The starting design was a 122-residue nanobody modelled against a helical surface of ribosome-binding factor A from an unclassified Ignavibacteriota bacterium. Every structure here was computed, and every outcome reflects a model's rating of the predicted interface rather than a measurement.

Target: MSLRTEKVGSLIKEIIAKPISDLAIQAKAGMATVTSVVIAPDLQLAKVNVSCFAGRTKPEDFIKFLDSNKFIIKDVIAKEARLRFIPEIKFYLDDTLDQMDKIQDILDKNKSK

Starting nanobody: QVQLQESGGGLVQAGDSLRLSCTTSGSPFRYFTMGWFRQAPGEEREFGASITSIGITIYADSVKGRFTISRDNAKNTVYLQMNSLKAEDTAVYYCAATISPLSTRASSYLYWGQGTQVTVSS

Predicted structure:
Amino acid sequence: MSLRTEKVGSLIKEIIAKPISDLAIQAKAGMATVTSVVIAPDLQLAKVNVSCFAGRTKPEDFIKFLDSNKFIIKDVIAKEARLRFIPEIKFYLDDTLDQMDKIQDILDKNKSK
Amino acid sequence: QVQLQESGGGLVQAGDSLRLSCTTSGSPFRYFTMGWFRQAPGEEREFGASITSIGITIYADSVKGRFTISRDNAKNTVYLQMNSLKAEDTAVYYCAATISPLSTRASSYLYWGQGTQVTVSS
Repeated sequence: MSLRTEKVGSLIKEIIAKPISDLAIQAKAGMATVTSVVIAPDLQLAKVNVSCFAGRTKPEDFIKFLDSNKFIIKDVIAKEARLRFIPEIKFYLDDTLDQMDKIQDILDKNKSK
Repeated sequence: QVQLQESGGGLVQAGDSLRLSCTTSGSPFRYFTMGWFRQAPGEEREFGASITSIGITIYADSVKGRFTISRDNAKNTVYLQMNSLKAEDTAVYYCAATISPLSTRASSYLYWGQGTQVTVSS
């Protein structure tokens, strides 16, 4: 069960990594990385986490672009993966480093208080 | 949905020029690599030319120097200028789109037009 969702998640991640990177470069979002693909237990939903850096386009705007055009990524998966069912896809910004910076700022403010 | 529509095909004589157009809809054209493929009766689809979103072009050896691919992002249109046409250029010409740059294989293209016939008579 969890091994099957891990296998599907890994396959989707491998297939979409280059297409998403290519779109990010073309959208001037810099270098985009698919950091994880988490498949829901019923295989109906794939949660795709994406980070971006060194681009002129805000990462949030690139995520909105991916969500608005997710059919392109679904078409790539359908062409490459030979899955019986292609899960619905939702893109999320992986902003872990930004959140860590905000926490550090809060800690620094409290420290100098 | 992405849709591609070719136009500009027809019957011409050997040595003539012809310009094909392909207009896209339903997707942001500026992110696609666009390609032209052709298929003669009984043959597999053959790569002709491609142009990336940033204007890098690739040509098959059989058309290099005679064909020129270009794009107009404001009009969501890709063009194929075909000069010095030969009888062997007779085929159905297909416009295709992908998000992978530098692709010359038909299997790499996601979206296809219906095709336009080009016939070159002697």

Numbering runs sequentially along each chain, without an antibody scheme. The nanobody's CDR3 reached from target Pro19 and Asp22 across to Asp75, Val76 and Lys79. CDR1 lay against target residues including Phe65 and Ile72, CDR2 hydrogen-bonded to Gln26, and the framework touched Phe71.

## Trial 1: Position 101

Pro101→Ile replaced a CDR3 residue resting against target Asp22. The variant ranked far higher and became the current lead. Ile101 touched Asp22 and Gln26, and its backbone hydrogen-bonded to Asp22. Proline lacks an amide hydrogen, so gaining that donor probably helped, along with the extra reach.

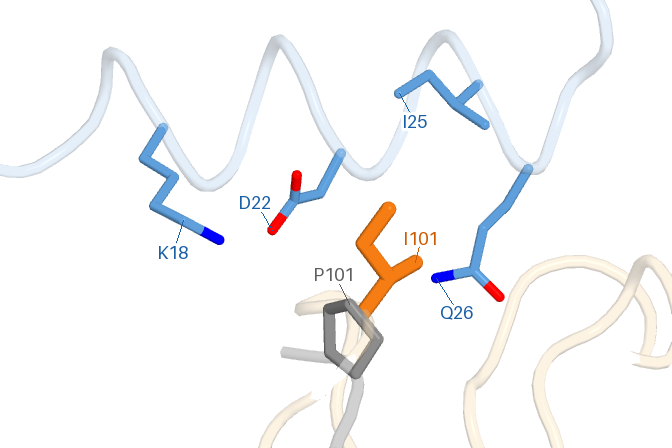
Pro101→Ile near Asp22 and Gln26, with the old side chain gray, the new one orange and target residues blue. Only one of the repeated predictions is pictured each time, with dashes for its possible hydrogen bonds; some don't hold up in repeat predictions, and the text doesn't count them.

## Trial 2: Positions 27, 31 and 107

Next came Ser27→Leu + Tyr31→Val + Ser107→Glu. Ser27 had no consistent contact, Tyr31 met target Gln26, Ala27 and Phe65, and Ser107's backbone bonded to Lys79. The combination ranked higher and was carried forward. Val31 added nonpolar contact with Leu23 and Gln26, Leu27 grazed Phe71, and Glu107 kept the backbone bond. Valine may have fitted more snugly, though no substitution was isolated.

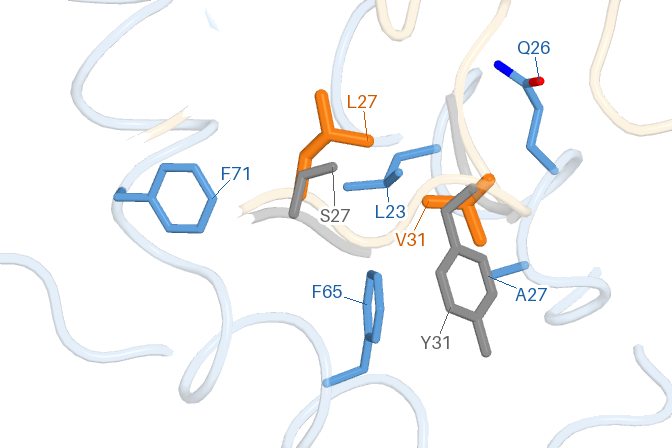
Tyr31→Val and Ser27→Leu beside target Leu23, Gln26, Ala27, Phe65 and Phe71.

## Trial 3: Positions 33, 53 and 111

In Thr33→Asn + Ser53→Gln + Tyr111→Ile, the first two original residues hydrogen-bonded to target Gln26, and the tyrosine to Asp75. This design ranked far lower, and the model could not place it reliably. Disturbing polar contacts at both ends of the site may have been responsible.

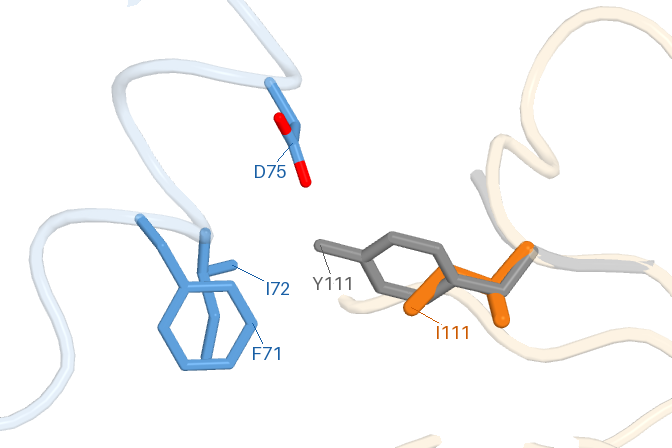
Tyr111→Ile near target Asp75, overlaid on the earlier pose.

## Trial 4: Positions 28 and 101

Pro28→Val + Ile101→Phe changed a proline lying against target Phe65, Asn69 and Ile72, and an isoleucine against Asp22, Ile25 and Gln26. The pair ranked much lower. Phe101 kept its partners, but Val28 retained only Phe65, and the backbone bonds from binder Val31 and Glu107 vanished. Either substitution might have unsettled the loops, despite new bonds to Gln26.

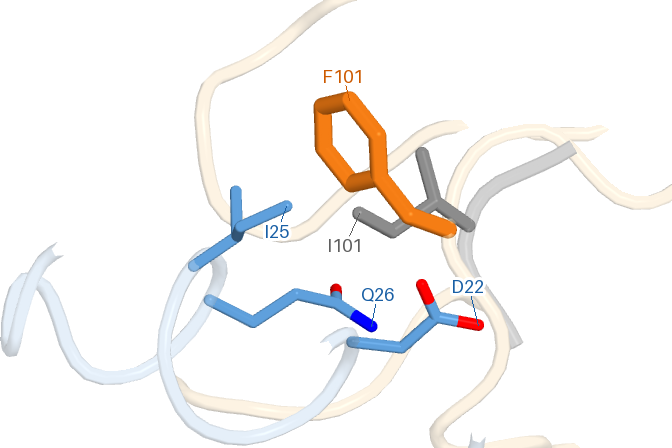
Ile101→Phe beside target Asp22, Ile25 and Gln26.

## Trial 5: Positions 32, 99 and 110

Phe32→Tyr + Ile99→Arg + Leu110→Thr altered residues that respectively covered target Ile72; Pro19, Leu23 and Ile72; and Val76. The result ranked far below the current lead, with no dependable binding mode. Each substitution brought polarity to a hydrophobic surface, a plausible shared cause.

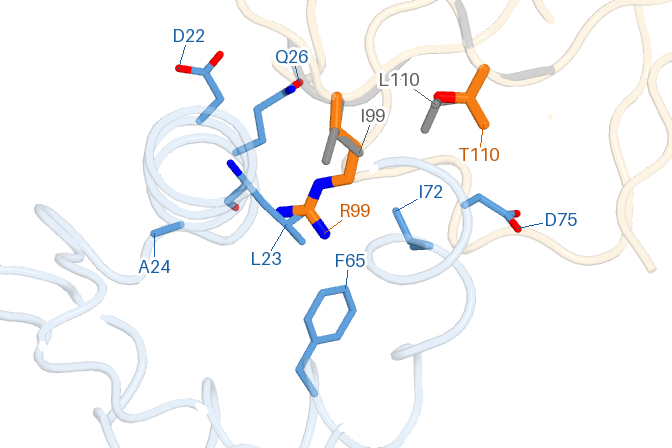
Ile99→Arg and Leu110→Thr near target Leu23 and Ile72, superimposed on the earlier pose.

## Trial 6: Position 33

Thr33→Asn was tried alone, replacing a hydrogen-bond partner of target Gln26. It ranked lower. Asn33 only brushed Gln26, and binder Ser53 and Ile101 also lost contacts with it. Threonine's short hydroxyl side chain apparently helped organize this cluster.

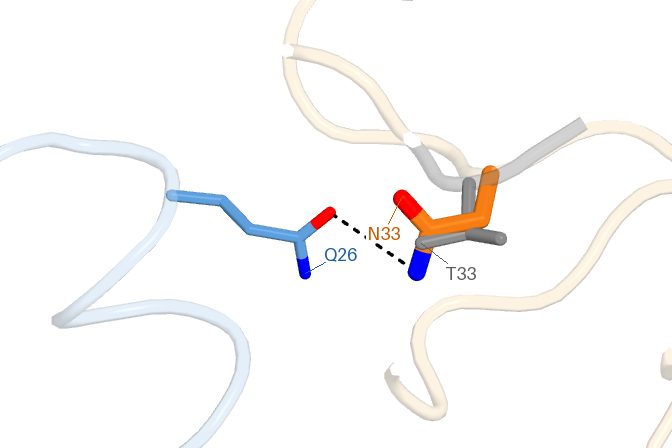
Thr33→Asn next to target Gln26.

## Trial 7: Positions 99 and 111

Ile99→Ser + Tyr111→Ser shortened the isoleucine covering target Pro19, Leu23 and Ile72 and the tyrosine bonded to Asp75. The design ranked far lower, and its placement was uncertain. Serine was probably too small to fill either role, though the two effects could not be separated.

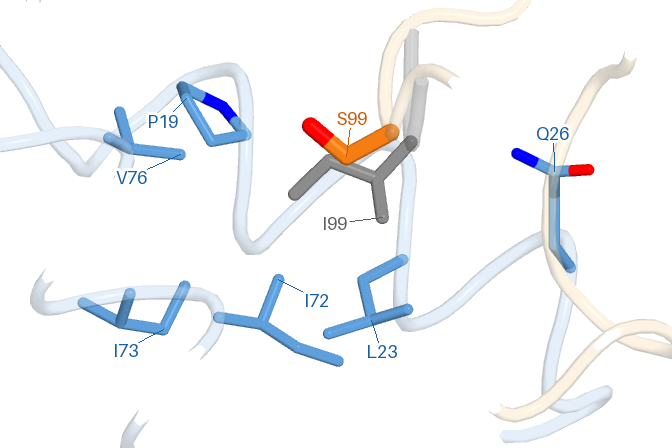
Ile99→Ser near target Pro19, Leu23 and Ile72, shown on the earlier pose.

## Trial 8: Position 53

Ser53→Asn changed a residue that bonded to target Gln26 through both backbone and side chain. The variant ranked much lower. Asn53 still touched Gln26, but exchanged those bonds for one to the target's backbone. The larger amide seemingly could not reproduce serine's geometry.

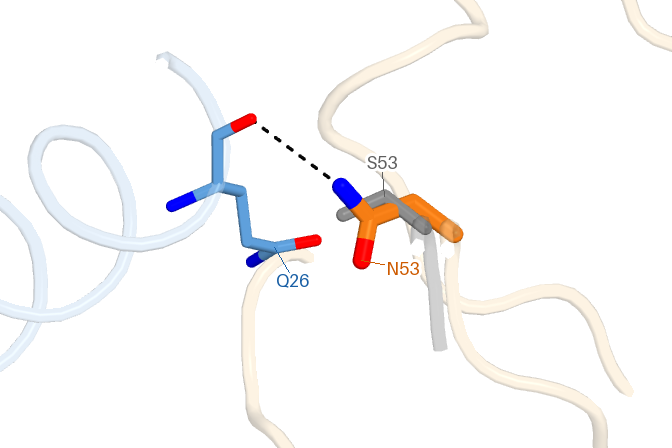
Ser53→Asn beside target Gln26.

## Trial 9: Position 31

Val31→Phe enlarged a residue nestled among target Leu23, Gln26, Ala27 and Phe65. This ranked below the current lead. Phe31 kept the backbone bond to Gln26 but lay against only Ala27 and Phe65, as the original tyrosine had just before its replacement. An aromatic ring appeared too bulky to settle in toward Leu23.

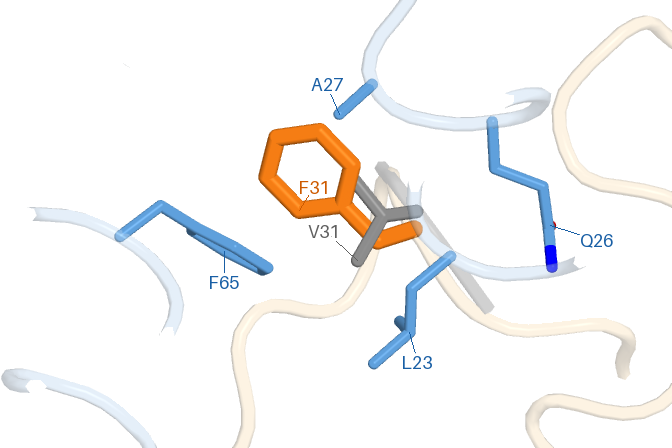
Val31→Phe among target Leu23, Gln26, Ala27 and Phe65.

## Trial 10: Positions 100 and 103

Ser100→Leu + Ser103→Asp replaced one serine that skimmed target Asp22 and Gln26 and another with no regular partner. The pair ranked higher and became the current lead. Leu100 lay against Lys18 and Pro19, Asp103 stayed unengaged, and binder Thr33 gained a backbone bond to Gln26. Added nonpolar contact was a likely contributor, although a role for the new charge remained possible.

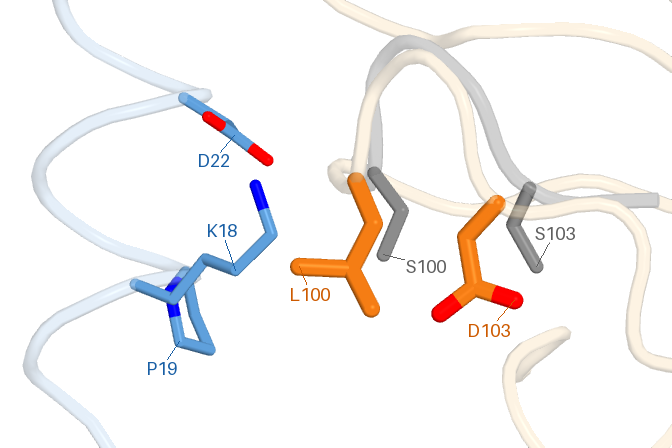
Ser100→Leu and Ser103→Asp, with target Lys18, Pro19 and Asp22.

## Trial 11: Position 53

Ser53→Asp put a carboxylate in place of the hydroxyl bonded to target Gln26. It ranked far lower, yielding no trustworthy complex. Since neutral asparagine had also fared badly, size and bonding geometry probably mattered, beyond any cost of the charge.

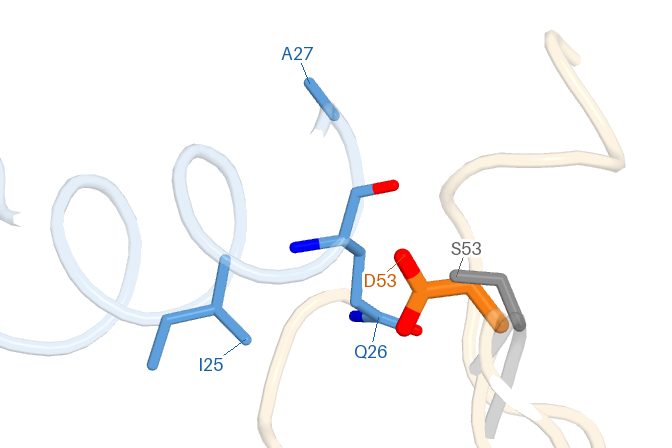
Ser53→Asp near target Gln26, mapped onto the earlier pose.

## Trial 12: Position 100

Leu100→Val trimmed the side chain touching target Lys18 and Pro19. The ranking was essentially unchanged, and the current lead kept leucine. Val100 reached only Pro19, while binder Ser53 gained a bond to Gln26's backbone. The Lys18 contact therefore seemed dispensable.

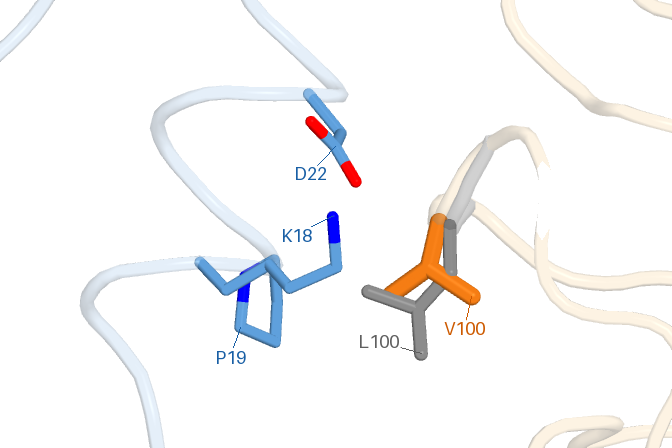
Leu100→Val beside target Lys18, Pro19 and Asp22.

## Trial 13: Position 32

Phe32→Gln exchanged the ring resting on target Ile72 for a polar amide. The variant ranked far lower and could not be positioned with confidence. The ring may have both shielded Ile72 and supported CDR1's shape.

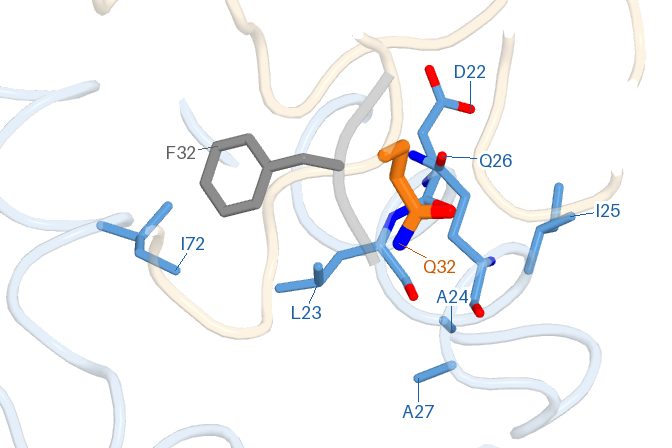
Phe32→Gln near target Leu23 and Ile72, overlaid on the earlier pose.

## Trial 14: Positions 100 and 111

Leu100→Arg + Tyr111→Phe altered the contacts with target Lys18 and Pro19 and with Asp75, respectively. Together they ranked much lower. The nanobody moved, neither new residue held a lasting contact, and Ile101 lost its backbone bond to Asp22. Repulsion from Lys18, loss of tyrosine's hydroxyl, or both could explain this.

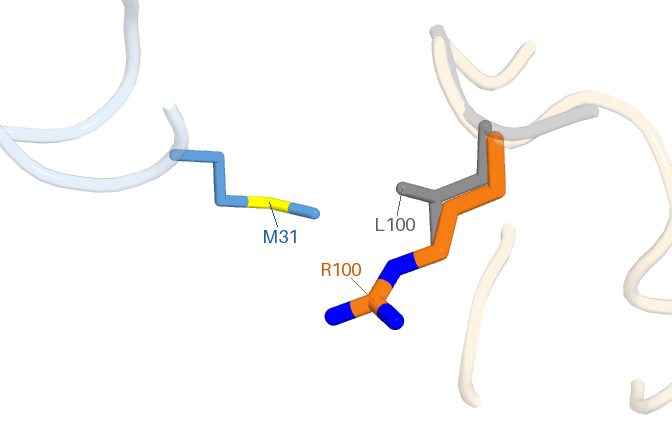
Leu100→Arg with target Met31, the old binder superimposed on the new pose.

## Trial 15: Positions 26 and 99

Gly26→Met + Ile99→Thr changed a binder glycine at the edge of target Phe71 and the isoleucine over Pro19, Leu23 and Ile72. The design ranked far lower, with no reliable orientation. Threonine may have covered the hydrophobic patch poorly, or losing glycine may have strained CDR1.

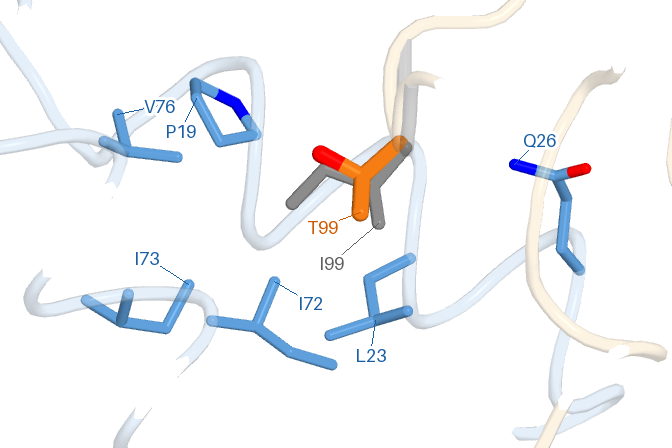
Ile99→Thr near target Pro19, Leu23 and Ile72, placed on the earlier pose.

## Trial 16: Position 109

Tyr109→Ser removed a ring that made only glancing contact with target Lys79. It ranked far lower, and the model found no convincing arrangement. So slight a contact did not explain this; the tyrosine may have braced CDR3.

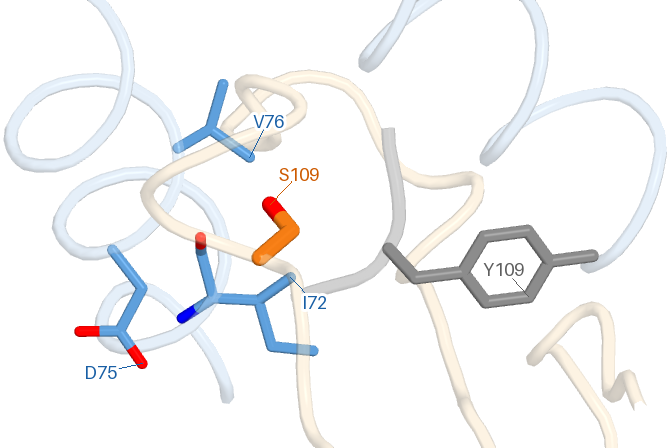
Tyr109→Ser with target Ile72, Asp75 and Val76, shown on the earlier pose.

## What the predictions favored

The best design came from trial 10 and ranked far higher than the start, with a confidently predicted interface. It carried Ser27→Leu + Tyr31→Val + Ser100→Leu + Pro101→Ile + Ser103→Asp + Ser107→Glu.

Final nanobody: QVQLQESGGGLVQAGDSLRLSCTTSGLPFRVFTMGWFRQAPGEEREFGASITSIGITIYADSVKGRFTISRDNAKNTVYLQMNSLKAEDTAVYYCAATILILDTRAESYLYWGQGTQVTVSS

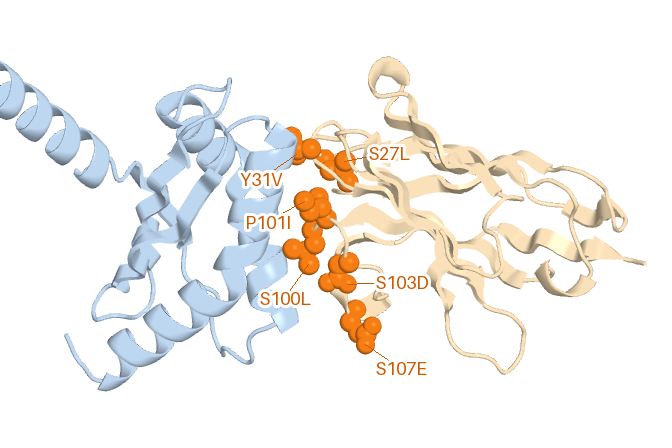
The final complex, with the target pale blue, the binder pale orange and side chains differing from the start as orange spheres.

The predictions favored nonpolar cover for the target's Pro19, Leu23, Phe65, Ile72 and Val76, supplied by binder Pro28, Val31, Phe32, Ile99 and Leu110. Position 31 preferred a compact branched side chain, and position 100 accepted leucine or valine. At 101, isoleucine offered both nonpolar contact and a backbone able to bond to Asp22.

Target Gln26 was the polar hub, best served by the small hydroxyl side chains of binder Thr33 and Ser53. Across the site, binder Tyr111 bonded to Asp75 and Glu107's backbone to Lys79.

The models argued against proline at 101, an aromatic ring at 31, asparagine at 33 or 53, aspartate at 53, glutamine at 32 and serine at 109. Replacing Ile99 or Tyr111 also looked risky, although each was changed only alongside other substitutions.